# Shaping a nanobody against a bacterial MPN domain

The target was the MPN domain of UPF0758 protein CBO3003/CLC_2900 from Clostridium botulinum. The site was a mostly helical surface that mixed hydrophobic and charged side chains.

Target sequence: KISTPLDVSNLVMEDMKYLKQEKLKILILNTKNIVTYIRDVFIGTLNSSIVHPREIFCEAIKKNGASIIICHNHPSGDPTPSKEDINITLRLKECGKLIGIDLLDHIIIGENKYVSMKEKGTI

Starting nanobody: QVQLQESGGGLVQAGGSLRLSCAASGNISSLYYTGWYRQAPGKEREFVAGIMDDLINYADSVKGRFTISRDNAKNTVYLQMNSLKPEDTAVYYCAALDGESADDYWGQGTQVTVSS

The predicted pose of the binder on its target:
């Protein structure tokens, strides 16, 4: 069960903190905020023109998700969001409202550090 | 470039049925998602149902009563509404998402009124 951004960080930090390339994971949650499925959906530099809402939400619909959380890592170890990270977050939040599957948070993983877009007030 | 037109709304007694249509025209080849939404007076617009290719999602409040479907030959998405309740009274809108642009497209809405 996910109650806080720290819960998400604890779930994915060991898998993501030392990756040499950016990887994006989708966590698919049920109505009780339990993660029911985790999928690696993208490898490479995140860009709003490359990360398509269709691909993200297609997985969530297939798994009967009520909501999603996305996680990606910064190979530098610094989880400070880029402008593109913010743009992708805002776009996916908007599309999720339309599709009926809310984006609850975007967690950026660095070396034993994380940033939550929800904690920063981006969403 | 994309126009959406809803039709099929009207007045119906509780327990009755209506079928809404969302016809899409214009440059529609990259549309990948069509959804139905509703807004009752004094309330926020809410998601009802959506279809992406052959994948379908429903709001919990309509599951088992509403069915979304698509006729690709007519470029039309339908919402079959059965066992209607007064709580279903709202303006119903369709919206579509484009895979090649950041734009979403909305119809003008159609009124559904369910009398008790």

All structures and outcomes were computed predictions, not measurements. Each design mutated the incumbent, the best binder so far. Numbering ran sequentially along each chain, not by an antibody scheme.

## The three CDR loops

Y32P+L55I changed the binder's Tyr32, which rested against target Arg54, and its Leu55, which touched target Cys58, Ile61 and Lys62. The pair was predicted to be deleterious. No reliable pose emerged; proline may have distorted CDR1, but the two effects could not be separated.

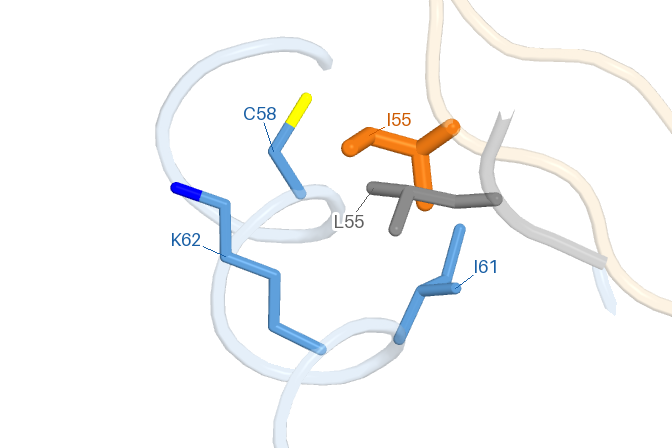
L55I near target Cys58, Ile61 and Lys62, with the old side chain gray, the new one orange and target residues blue. Only one of the repeated predictions is pictured each time, with dashes for its possible hydrogen bonds; a bond that most other predictions lack is treated as absent in the text.

G99E+A102Y enlarged two CDR3 residues that only grazed target His52 and Arg91, respectively. This design was computed to be favorable and became the incumbent. Binder Glu99 formed a salt bridge with target Arg54 and a backbone hydrogen bond to His52, while binder Tyr102 lay against Arg91. Either mutation could have supplied the gain.

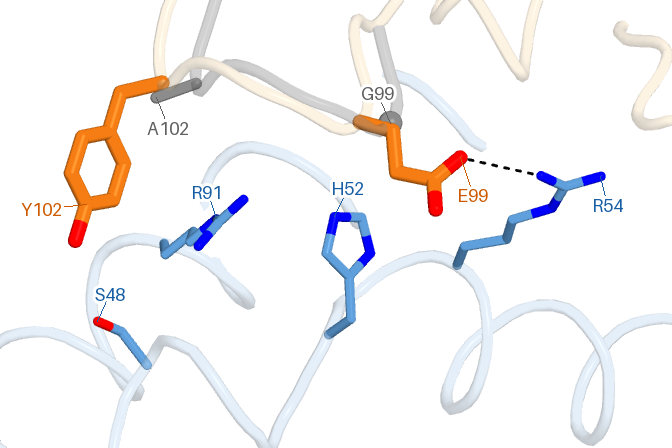
G99E+A102Y with target His52, Arg54 and Arg91.

L97D replaced a CDR3 leucine nestled against target Cys95, Leu98 and Ile99. It was predicted to destabilize the complex severely. The binder had no dependable placement, probably because burying a charge in that hydrophobic patch was costly.

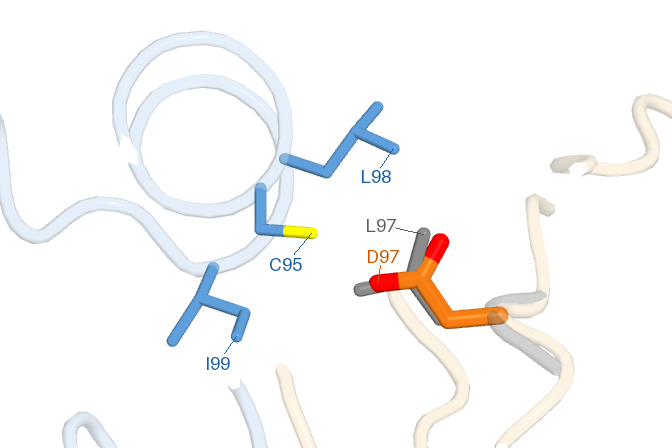
L97D overlaid on the earlier pose, with target Cys95, Leu98 and Ile99.

In CDR2, N57L changed an asparagine that hydrogen-bonded to the backbone of target Ile99. The mutation was computed to be highly unfavorable. The pose became uncertain, plausibly because a leucine side chain could not make that bond.

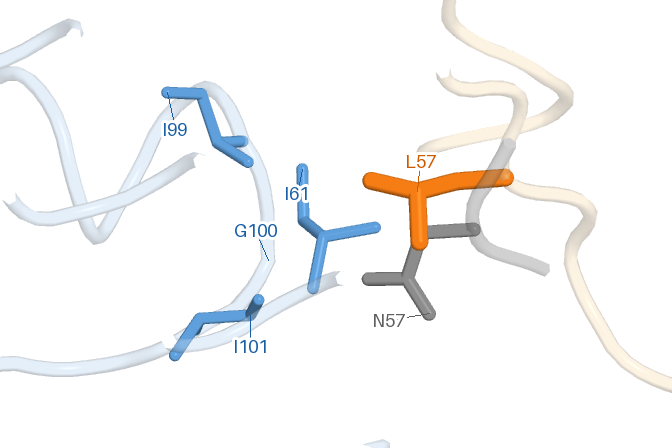
N57L beside target Ile61, Ile99, Gly100 and Ile101.

## Around CDR2 and target Cys58

M52E put a carboxylate where the binder's methionine had touched target Cys58. It was predicted to be strongly deleterious. No convincing complex formed, suggesting that the largely nonpolar surroundings suited a charge poorly, even with target Arg54 nearby.

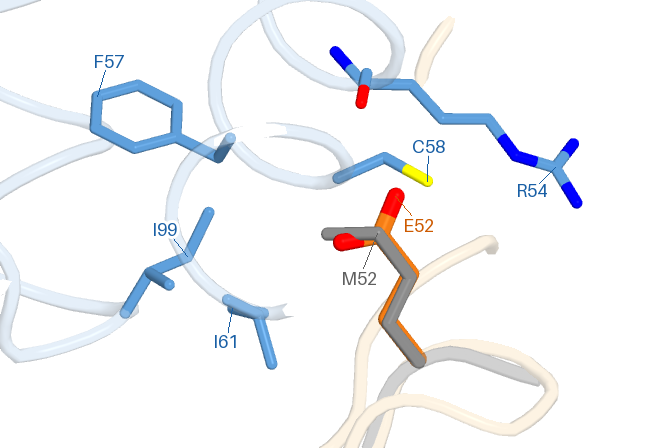
M52E overlaid on the earlier pose, with target Arg54, Phe57 and Cys58.

I56V+S101G trimmed two binder residues that just brushed target Ile61 and Arg91, respectively. The pair was predicted to be neutral and was not kept. Val56 stayed marginal and Gly101 made no consistent contact, so both binder positions probably contributed little.

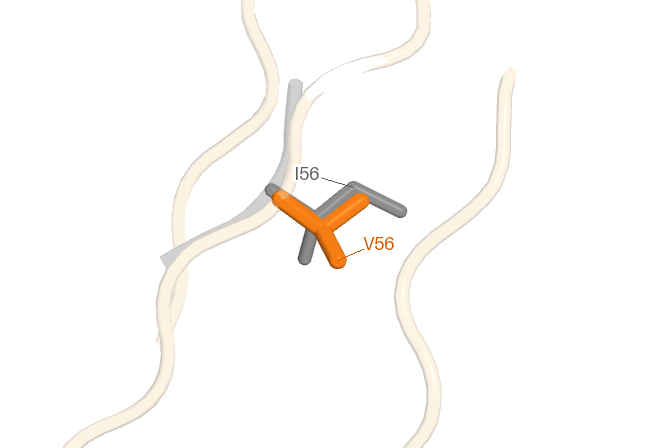
I56V, with no target residue close enough to draw.

M52L exchanged the methionine beside target Cys58 for a branched hydrophobe. It was predicted to stabilize the complex and was carried forward. Binder Leu52 reached target Phe57, Ile61 and Ile99 as well as Cys58, apparently fitting this nonpolar surface more closely.

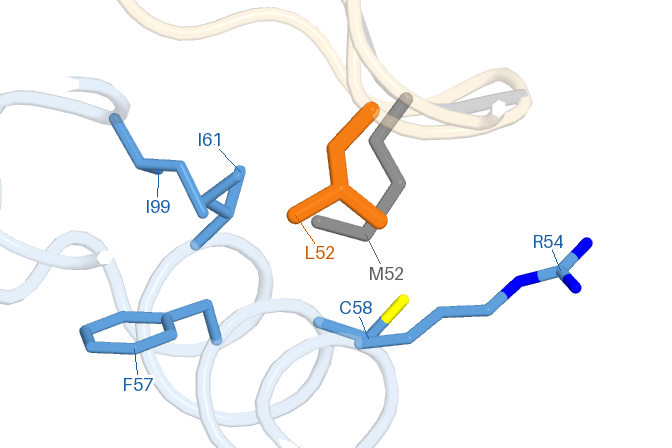
M52L among target Phe57, Cys58, Ile61 and Ile99.

## Near the target's arginines

Y102E swapped the binder tyrosine lying against target Arg91 for glutamate. The change was computed to be very unfavorable. With no trustworthy pose, there was no evidence of a salt bridge. The ring's broad surface may have mattered more than charge pairing, or nearby target Glu94 may have repelled the acid.

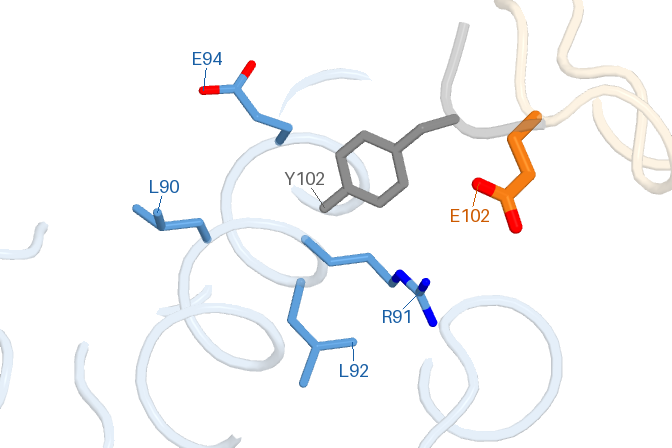
Y102E overlaid on the earlier pose, with target Arg91 and Glu94.

L52S shortened the leucine that contacted target Phe57, Cys58, Ile61 and Ile99. It was predicted to destabilize the complex greatly. The binder could not be placed reliably, as with glutamate here, implying that the position needed hydrophobic bulk.

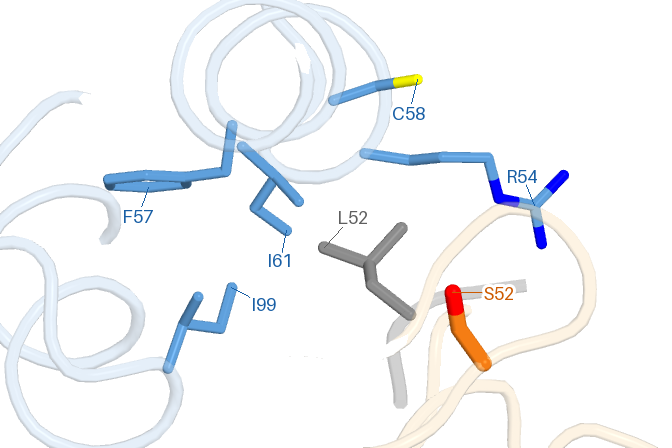
L52S among target Phe57, Cys58, Ile61 and Ile99.

Y32I replaced the CDR1 ring that leaned on target Arg54. This was predicted to be highly deleterious. The binding geometry was unresolved, but a flat aromatic ring may have suited the arginine better than an aliphatic side chain did.

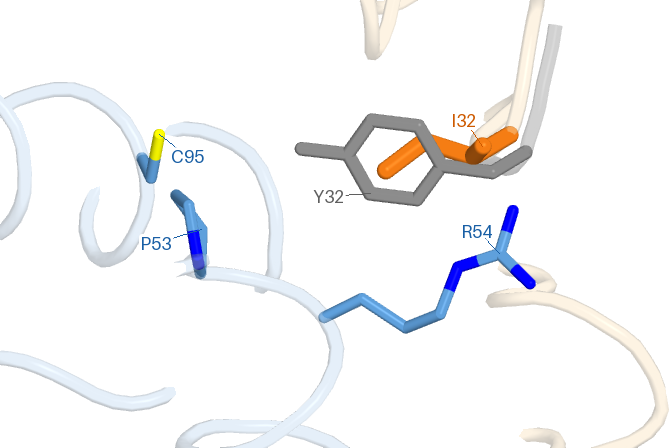
Y32I near target Pro53, Arg54 and Cys95.

Y32I+D53Y changed both that ring and binder Asp53, which formed a salt bridge with the same arginine. The combination was computed to be strongly unfavorable. Again no credible pose appeared. Since Y32I alone had done similar harm, the effect of D53Y remained unknown.

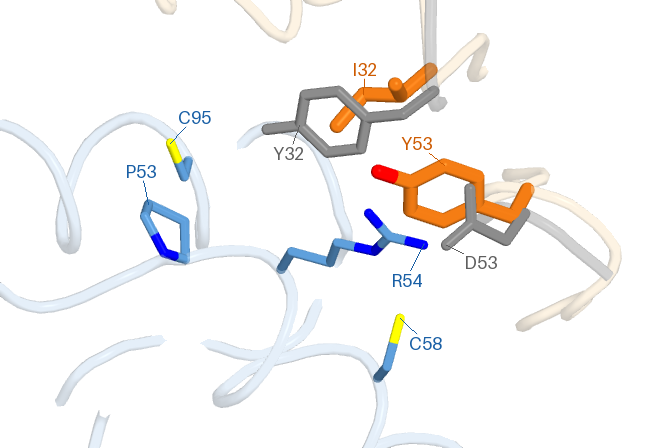
Y32I+D53Y with target Pro53, Arg54, Cys58 and Cys95.

## Along the helix bearing target Leu98

L97F put an aromatic ring in place of the leucine touching target Cys95, Leu98 and Ile99. It was predicted to be severely deleterious. The pose was uncertain; hydrophobicity alone seemed insufficient, and the ring was probably too bulky.

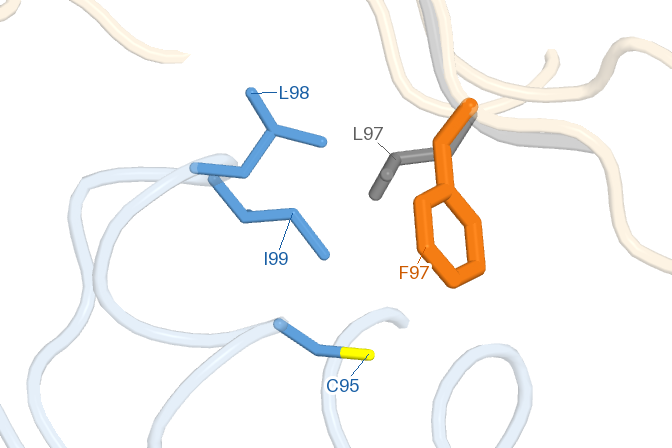
L97F beside target Cys95, Leu98 and Ile99.

Y33I replaced a CDR1 tyrosine that contacted target Leu98 and Ile99 and hydrogen-bonded to the Leu98 backbone. It was predicted to be beneficial and joined the incumbent. Binder Ile33 gave up the bond but touched both residues and target Cys95.

Elsewhere, target Lys97 gained a backbone hydrogen bond from binder Tyr37 and a salt bridge with binder Asp104, while some packing was lost, including binder Leu52 against target Cys58. The smaller side chain may have let the interface settle differently.

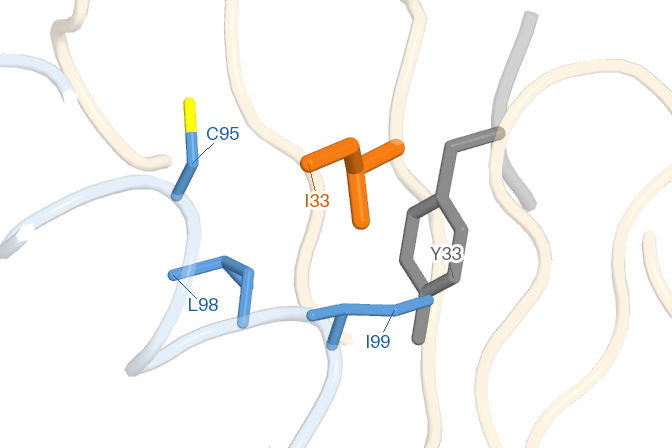
Y33I beside target Cys95, Leu98 and Ile99.

D104T removed a CDR3 charge that paired with target Lys97 but also sat close to target Glu94. The mutation was computed to be favorable and was retained. Binder Thr104 hydrogen-bonded to Glu94, and binder Lys63 gained a hydrogen bond to target Asn64. Trading repulsion between two acids for a polar contact likely outweighed the lost salt bridge.

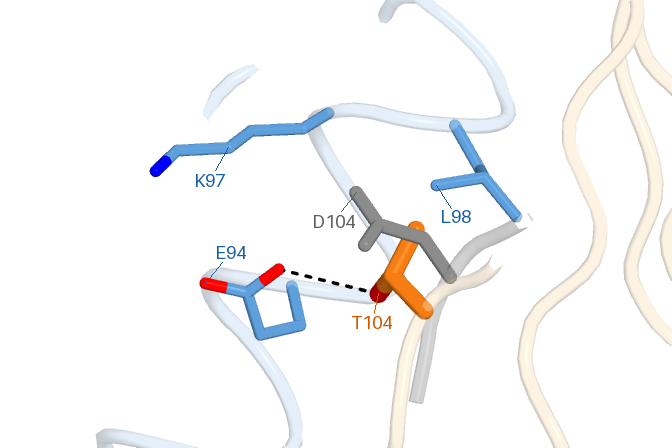
D104T with target Glu94, Lys97 and Leu98.

L97I moved the branch point of a side chain that by then touched target Glu94 and Cys95. It was predicted to be neutral, so leucine stayed. Isoleucine kept both contacts and added target Leu98, amid small shifts elsewhere. Unlike aspartate or phenylalanine, it preserved both size and hydrophobicity, which probably explained the tolerance.

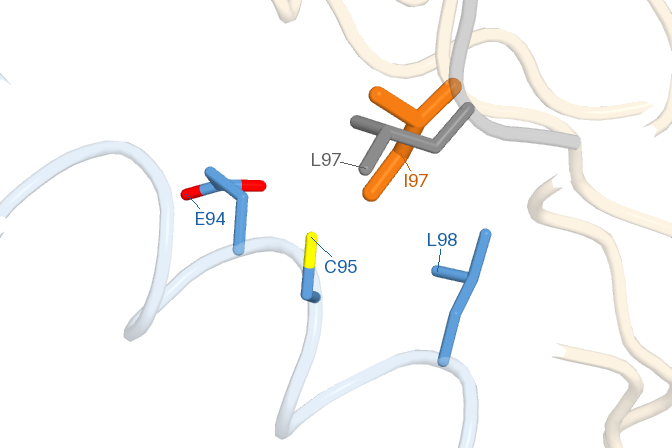
L97I with target Glu94, Cys95 and Leu98.

G50Y added a large ring at a CDR2 glycine that scarcely reached target Leu98 and Ile99. It was predicted to destabilize the complex substantially. Binder Tyr50 did contact target Ile61 and Ile99, but binder Ile33 lost target Cys95, and the hydrogen bond from binder Tyr37 moved from target Lys97 to Leu98. The contacts alone did not explain so large a drop, though the ring may have wedged the surfaces out of register.

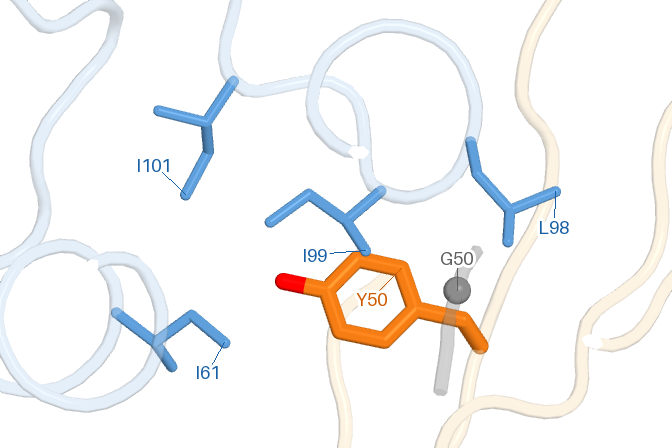
G50Y near target Ile61, Leu98, Ile99 and Ile101.

## The interface as a whole

The best design carried Y33I+M52L+G99E+A102Y+D104T. It was computed to be far more favorable than the starting nanobody, with moderate confidence in the modelled interface.

Final nanobody: QVQLQESGGGLVQAGGSLRLSCAASGNISSLYITGWYRQAPGKEREFVAGILDDLINYADSVKGRFTISRDNAKNTVYLQMNSLKPEDTAVYYCAALDEESYDTYWGQGTQVTVSS

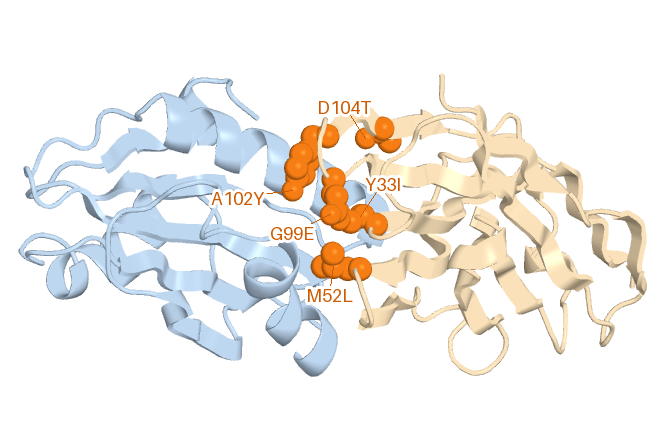
The final complex, with the target pale blue, the binder pale orange and side chains that differ from the start as orange spheres.

The predictions favored medium-sized aliphatic side chains against the target patch formed by Phe57, Cys95, Leu98 and Ile99: isoleucine at binder position 33, leucine at 52, and leucine or isoleucine at 97.

Around that core, they favored binder Asn57 bonding to the target backbone and an uncharged Thr104 facing target Glu94. Binder Asp53 and Asp54 paired with target Arg54 in the final model, and binder Tyr102 covered target Arg91. Glu99 entered the binder with Tyr102 and was never tested alone. Binder Tyr32 was worth keeping, although neither it nor Glu99 showed a steady contact in the final model.

On the binder, the predictions argued against acids at 52, 97 or 102, serine at 52, leucine at 57, loss of the ring at 32, and bulky aromatics at 50 or 97.